Side-chain changes in a nanobody modelled against an Aspergillus aminoglycoside phosphotransferase domain-containing protein

Target sequence: MKPWLTPQNRKDIDRRLGVLAQNIGQHVSDSFGTLEQVASGAGRRSWREAFVILFESILRDSEDVFVNLPYAEIRHQLSRLSPALEEITSPQLVVIDFGHPTQVLVDPESKKLSGVVDLGKTLWGDIYMAEMFEEPSSSMLDGFGQSRIVGSEMERIRQLLYVLLS

Starting nanobody, numbered sequentially along the chain: QVQLVESGGGLVQAGGSLRLSCAASGSISSIFRMGWYRQAPGKQRELVATIRFRGRIRYADSVKGRFTISRDNAKNTVYLQMNSLKPEDTAVYYCRHLMFEDGDLAEYWGQGTQVTVSS

Modelled complex:
Amino acid sequence: MKPWLTPQNRKDIDRRLGVLAQNIGQHVSDSFGTLEQVASGAGRRSWREAFVILFESILRDSEDVFVNLPYAEIRHQLSRLSPALEEITSPQLVVIDFGHPTQVLVDPESKKLSGVVDLGKTLWGDIYMAEMFEEPSSSMLDGFGQSRIVGSEMERIRQLLYVLLS
Amino acid sequence: QVQLVESGGGLVQAGGSLRLSCAASGSISSIFRMGWYRQAPGKQRELVATIRFRGRIRYADSVKGRFTISRDNAKNTVYLQMNSLKPEDTAVYYCRHLMFEDGDLAEYWGQGTQVTVSS
């Protein structure tokens, strides 16, 4: 965020980001997966399946370049915890890194959100996977239209899986 | 049992610097997210900085450019270098880690270390 913004300016920007995130999430698809996978007919009907495919791809890439990770333990936890992903039944458009300060444009005259750029990490999945939902501000939640993000044990488990992915 | 031990807090004048450390000990397999949080009197606990297993770093807007998170994975230790300290940085600083213990993903908190910045 720009250092010349007041606390109220920051709250207003956060609220507008929340509204924009809600509007993005109104777009739905027939299946889960990356934009390319869904467009090519390779999307999955289950968020659990799509997430596991994405996760395994990342683990394999890490193995191929010899990143030292406890791969067996990670795969075990993914298998054990992934049933929590089955509650997500609607493939919604999500921008994973939405609202990151490097993407946010602010008009220096009005002190208002003027745009968002560089929206490259996008998929059809769980809208709460977006980075903005890790410890979101109250103003952002107001704009999004939710009173809270985590209300169940299954949502907490999903958030842990999303942290483990990134 | 896993224990997180913070050190490096203290009293410092505005404009000064401190370096916090958080060492994890016990039966530890992997730490997937290391983080620093703080709580000022009468306020909610807030994120200061995190570093995820694959290296992604996140800072609170209020500390960007002044604080630097780093880690030493061989020692299971995370650091917070705090420069250009301001009175509003006064708080108890906690480390918080996401790790496996006994086959479960769990989050652990340290006991906290006081940082006081005088004007």

All structures and effects described here come from comparing computed models of the complex, and none is measured.

Round 1. Ser30Gly, Phe32Ile and Arg54Gln together are predicted to be strongly deleterious. In the starting binder, CDR1 residue Ser30 rests against target Pro70, and Phe32 lies across target Pro70, Ile74 and Leu164. Arg54, in CDR2, touches target Ile58 and hydrogen bonds to the backbone of Leu165. The variant has no reliable placement on the target, so the loss cannot be traced to one change. The starting design remains the incumbent.

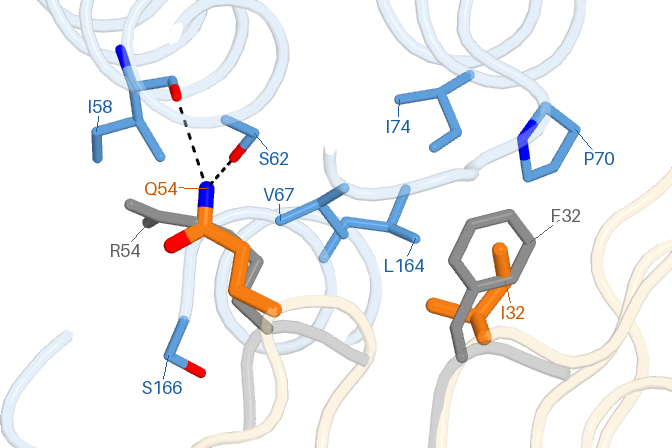
Arg54Gln and Phe32Ile near target Ile58, Pro70, Ile74 and Leu164, with old side chains gray, new ones orange and target residues blue. Throughout, dashed lines are the polar contacts of just the one model drawn; the description keeps to bonds found in a majority of the models.

Round 2. On its own, Arg54Tyr is predicted to be strongly deleterious. The model again fails to settle on a binding mode. Arginine offers a flexible stem to target Ile58 and several hydrogen-bond donors near the Leu165 backbone, a combination that a rigid, uncharged ring probably cannot reproduce.

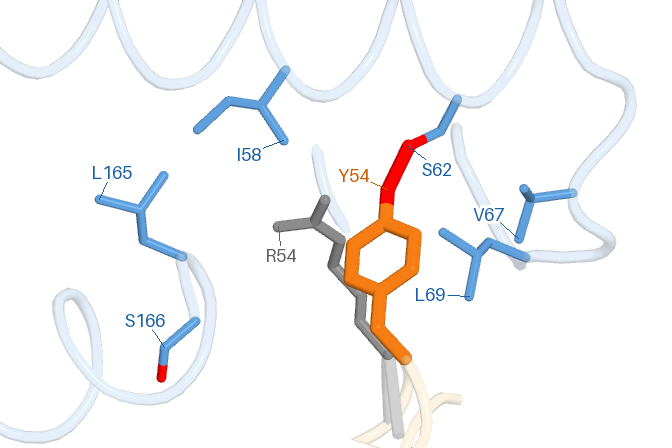
Arg54Tyr beside target Ile58, Leu165 and Ser166.

Round 3. Arg54Asn is also predicted to be strongly deleterious, and its placement is just as uncertain. Asparagine can donate hydrogen bonds, but it is short and uncharged. Polarity alone therefore seems insufficient here, and reaching the backbone of target Leu165 may depend on arginine's length, its charge or both.

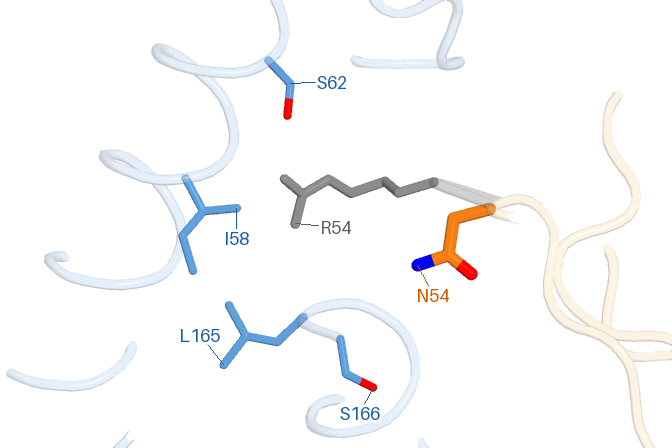
Arg54Asn with target Ile58, Ser62, Leu165 and Ser166.

Round 4. The CDR1 change Ser29Lys is predicted to be neutral. A hydrogen bond to target Glu73 becomes a salt bridge, and the lysine stem lies along Pro70 and Glu73. Elsewhere, binder Phe32 gains target Leu69 while Arg54 leaves target Ile58. The new charge pair may only repay the cost of ordering and partly desolvating a lysine. Ser29 stays.

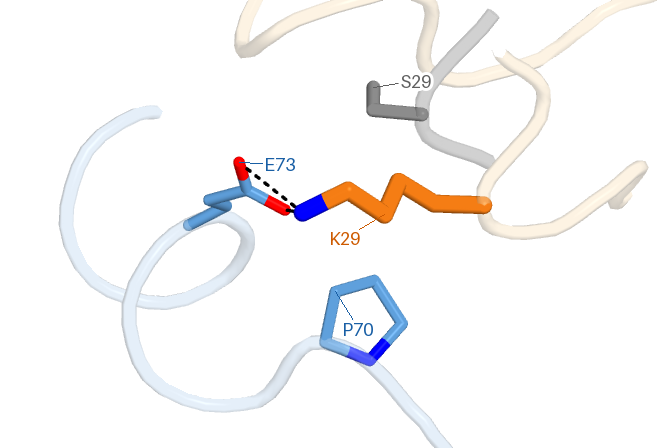
Ser29Lys next to target Pro70 and Glu73.

Round 5. Combining Ser30Val, Arg33Tyr and Arg54Asn is predicted to be strongly deleterious. In the incumbent, Ser30 meets target Pro70, while CDR1 residue Arg33 pairs with target Glu134 and touches Val163. No dependable complex emerges to show what replaces these contacts. Arg54Asn causes a comparable loss by itself, so this round says little about the other two changes.

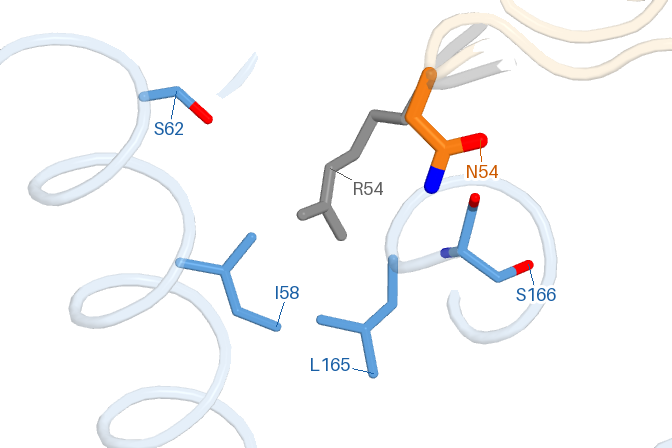
Arg54Asn near target Ile58 and Leu165, with the variant laid onto the earlier design's pose.

Round 6. In CDR2, Phe53Ile is predicted to be beneficial, and the variant becomes the incumbent. Both side chains contact Leu69 in a target loop, so the differences appear elsewhere. Binder Arg58 gains a hydrogen bond to the backbone of target Glu135, and Leu105 reaches target Gln77, although Arg54 loses target Ile58. The smaller, branched side chain may preserve the hydrophobic contact while letting neighboring loops seat better.

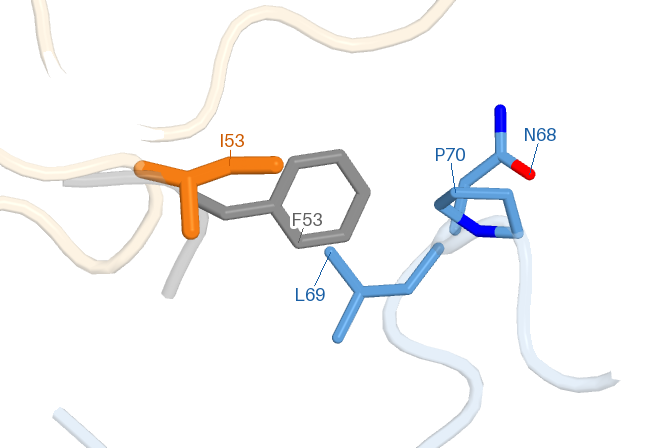
Phe53Ile against target Asn68, Leu69 and Pro70.

Round 7. Phe32Val, Ile53Val and Asp104Glu are jointly predicted to be deleterious. Val32 keeps only target Leu164 of the ring's three partners, whereas Val53 holds Leu69 and adds Pro70. In CDR3, Asp104 forms a salt bridge with target Arg80, but the longer glutamate merely grazes Gln77 and Arg80. Binder Leu98 and Leu105 also lose target Val163 and Leu164, respectively. Thinner hydrophobic coverage and the broken charge pair are both plausible causes, and the incumbent stands.

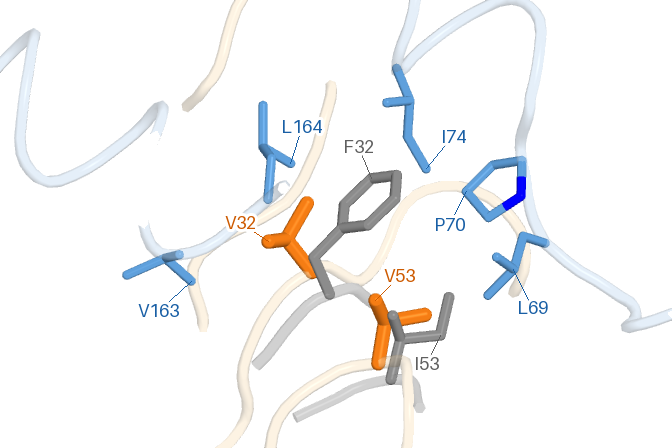
Phe32Val and Ile53Val among target Leu69, Pro70, Ile74 and Leu164.

Round 8. For Arg52Lys, in CDR2, the effect is predicted to be neutral. Lysine preserves the salt bridge to target Glu134 and both the hydrogen bond and the packing with Ser166, giving up only Val163. A long, positively charged side chain appears to be enough at this position. With no gain from the exchange, Arg52 is retained.

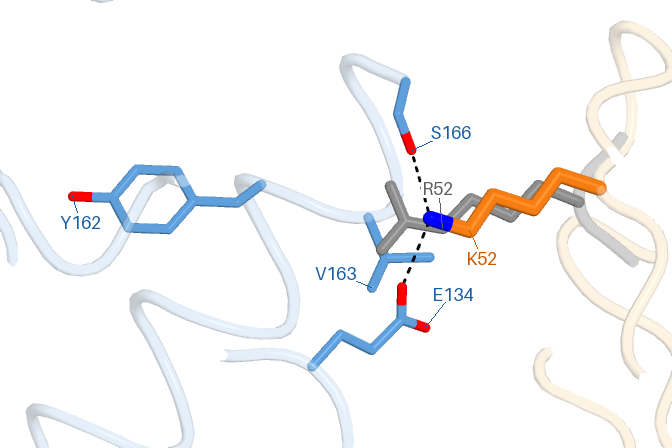
Arg52Lys with target Glu134, Val163 and Ser166.

Round 9. Phe32Leu, Arg52Lys and Ile53Phe, made together, are predicted to be deleterious. Leu32 touches only target Leu164, and the restored Phe53 spreads from Leu69 onto Ile74 and Leu164. Lys52 behaves as before, while binder Leu47 and Arg58 lose contacts with target Glu135. Since Arg52Lys is neutral alone, suspicion falls on the other two changes, which move the aromatic ring from position 32 to 53. None is kept.

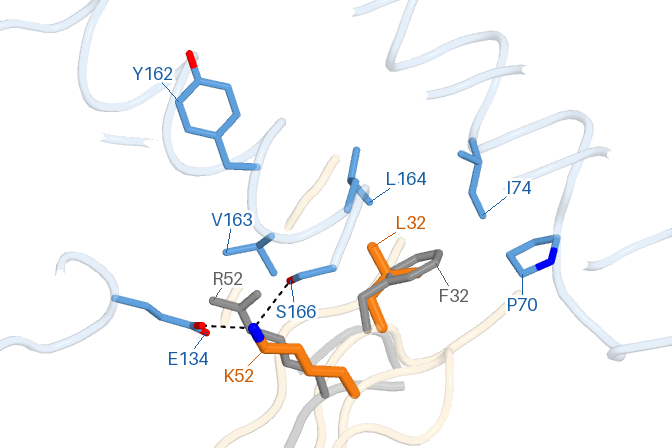
Arg52Lys and Phe32Leu near target Ile74, Glu134, Leu164 and Ser166.

Round 10. The set Phe32Leu, Arg54Val and Met99Leu is predicted to be deleterious. Leu32 now retains only target Pro70. Val54 cannot hydrogen bond through its side chain and trades the target Leu165 backbone for hydrophobic contact with Val67 and Leu69. CDR3 position 99 has no persistent partner before or after. A complex can thus be modelled without Arg54, though a poorer one, and the penalty cannot be divided among the changes.

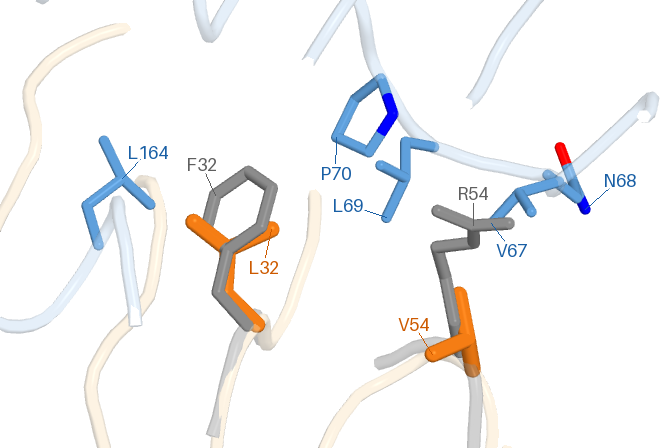
Arg54Val and Phe32Leu near target Val67, Leu69 and Pro70, with the old binder laid onto the new pose.

Round 11. Arg58Ser, in CDR2, is predicted to be deleterious. The arginine lies along target Glu134 and Glu135 and hydrogen bonds to the backbone of both, whereas serine only brushes Glu131. Binder Arg33 picks up a salt bridge to target Glu135, but Phe32 loses Pro70 and Ile74. In this arrangement, serine seems too short to replace the hold on the acidic stretch, and Arg58 stays in the incumbent.

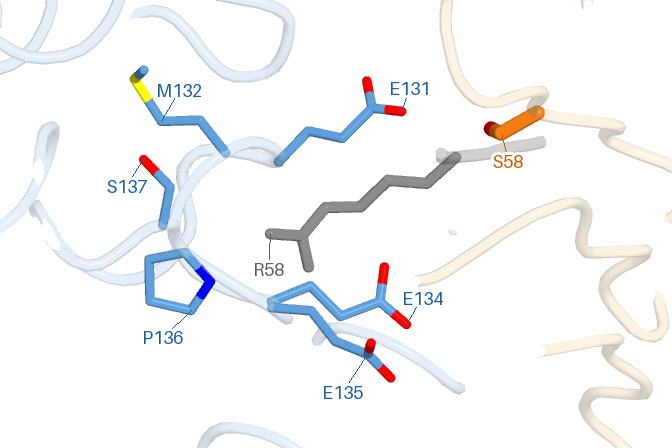
Arg58Ser facing target Glu131, Glu134 and Glu135.

Round 12. Tested alone, Arg33Tyr is predicted to be beneficial. The salt bridge to target Glu134 becomes a hydrogen bond, and the ring settles on Val163. Tyrosine plausibly suits this border between acidic and hydrophobic surface because it serves both. Binder Ile53 gains target Pro70, Arg54 regains target Ile58, and Arg56 moves away from the like-charged target Lys121, although Phe32 leaves Pro70 and Ile74. Tyr33 joins Ile53 in the new incumbent.

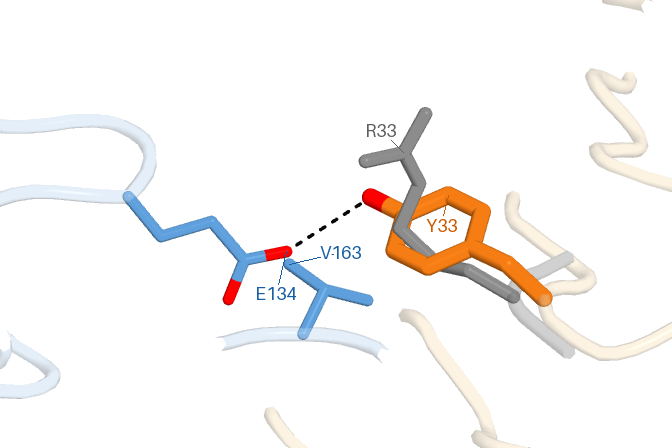
Arg33Tyr beside target Glu134 and Val163.

Round 13. The reversion Ile53Phe is predicted to be strongly deleterious. The ring keeps target Leu69 but exchanges Pro70 for Ile74 and Leu164. Binder Arg54 loses target Leu69, Asp61 loses Met1, and Arg56 leaves Ser166 and again approaches Lys121. Although phenylalanine touches more of the target, its bulk appears to displace the rest of CDR2. This agrees with round 6, and Ile53 is kept.

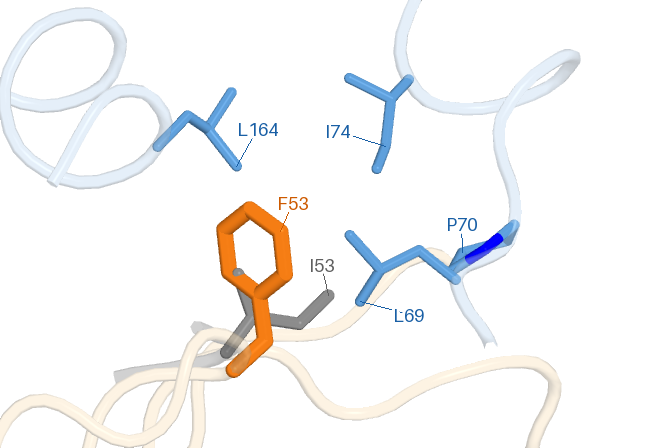
Ile53Phe with target Leu69, Pro70, Ile74 and Leu164.

Round 14. Ser30Thr, Arg58Asn and Leu105Arg together are predicted to be beneficial, and all three enter the incumbent. Thr30 keeps the contact with target Pro70. Asn58 gives up target Glu131 and Glu134, and CDR3 residue Arg105 gives up Gln77, Leu81 and Leu160, neither finding a lasting partner. The binder shifts on the target: Phe32 gains Val163, Phe100 moves from Glu73 to Leu81, and Arg96 pairs with Glu135, while Tyr33 loses its hydrogen bond to Glu134. The changed residues' own contacts do not explain the gain, which may come from this reseating.

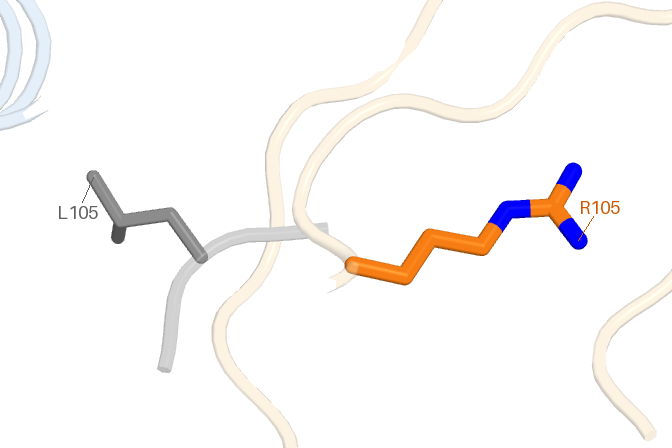
Leu105Arg, with the old binder laid onto the new pose and no target residue close enough to be drawn.

Round 15. As a single change, Phe32Leu is predicted to be strongly deleterious. Leucine keeps target Leu164 but swaps Val163 for Leu160. Binder Ile53 gains target Ile74 and Leu164, yet Tyr33 loses Val163, Arg52 no longer lies against Ser166, and Arg96 loses its salt bridge to Glu135. The broad ring probably fixes the binder's position on this helix in a way that an aliphatic side chain cannot. That reading fits every earlier variant lacking Phe32, and the ring is retained.

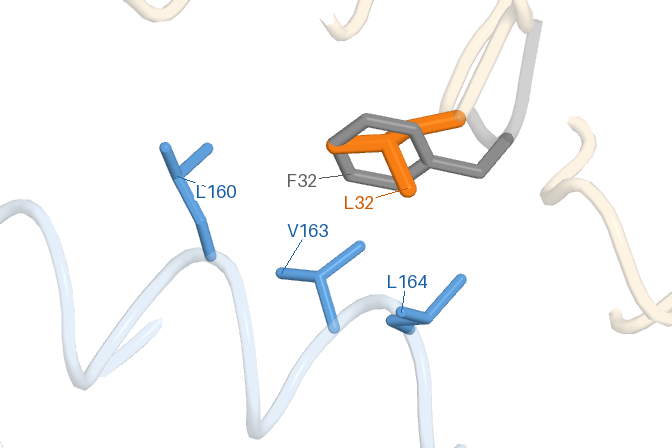
Phe32Leu against target Leu160, Val163 and Leu164.

Round 16. Restoring arginine through Asn58Arg is predicted to be neutral. Asparagine has no stable partner, and arginine makes only marginal contact with target Glu134. The importance of position 58 in round 11 thus seems tied to the earlier arrangement. The result also suggests that the gain in round 14 comes from Ser30Thr, Leu105Arg or both. Asn58 remains.

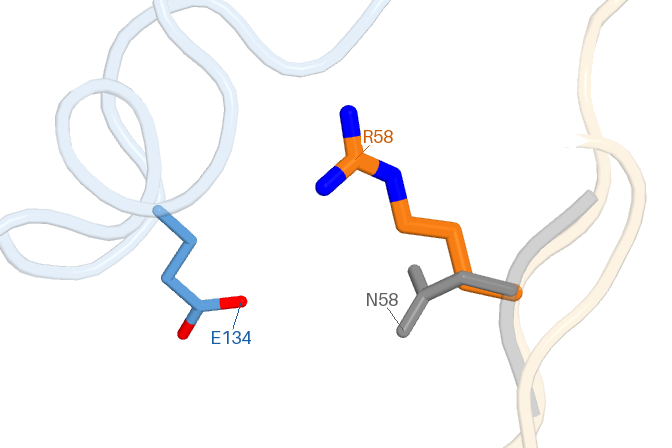
Asn58Arg near target Glu134.

Round 17. In CDR3, Leu98Ile is predicted to be strongly deleterious. Leucine sits against target Leu160, which isoleucine scarcely reaches. Binder Phe32 slides from target Val163 to Leu160, Tyr33 also loses Val163, and Ile53 loses Pro70, while Thr30 gains a hydrogen bond to Glu73. The two side chains are isomers, so shape is the likely cause: branching nearer the backbone may leave a gap that draws CDR1 out of place. Leu98 is kept.

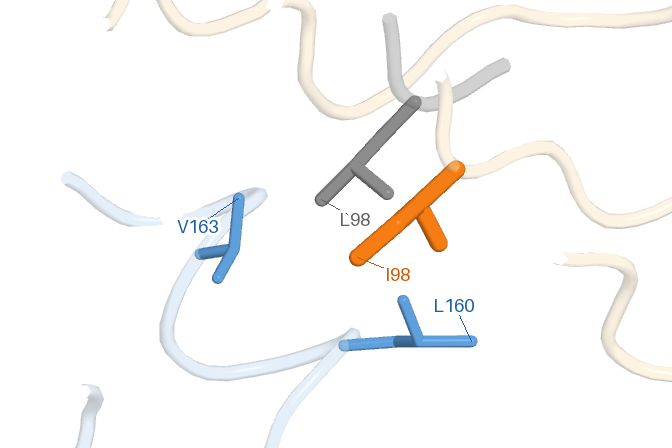
Leu98Ile beside target Leu160 and Val163.

The best design is the incumbent from round 14, carrying Ser30Thr, Arg33Tyr, Phe53Ile, Arg58Asn and Leu105Arg. It is predicted to be much better than the starting nanobody, although confidence in its modelled interface is only moderate.

Final sequence: QVQLVESGGGLVQAGGSLRLSCAASGSISTIFYMGWYRQAPGKQRELVATIRIRGRINYADSVKGRFTISRDNAKNTVYLQMNSLKPEDTAVYYCRHLMFEDGDRAEYWGQGTQVTVSS

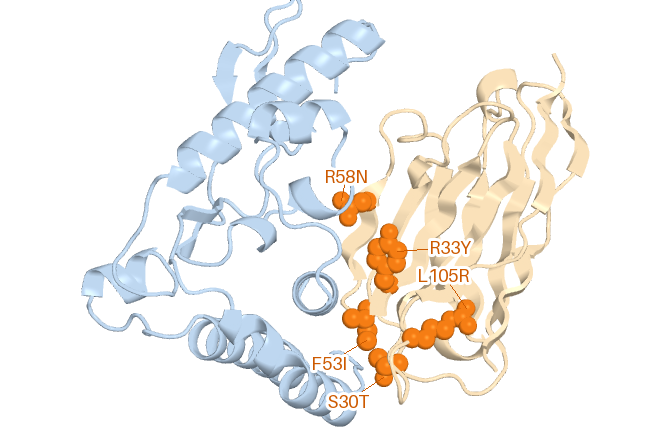
The whole final complex, with the target pale blue, the binder pale orange and side chains that differ from the start as orange spheres.

The predictions favor a binder that covers the hydrophobic helix face of target Leu160, Val163 and Leu164 with closely fitted side chains: phenylalanine at 32, tyrosine at 33 and leucine at 98. Over target Leu69 and Pro70 they favor isoleucine at 53. They also favor arginine at 54, reaching the backbone of target Leu165 and Ser166, and accept arginine or lysine at 52 for Glu134.

Further contacts in the final model come from positions not varied here. Binder Arg56 pairs with target Glu131, Arg96 and Tyr37 engage Glu135, Asp61 pairs with Arg10, and Phe100 covers Gln77, Leu81 and Leu164. Thr30 and Arg105 are supported only in combination, and position 58 accepts asparagine or arginine in the final arrangement.

The models argue against aliphatic replacements for Phe32, phenylalanine at 53, isoleucine at 98 and any tested substitute for Arg54. An added salt bridge at 29 brings no predicted advantage. Overall, they favor shapes that keep neighboring loops seated over side chains that simply touch more of the target.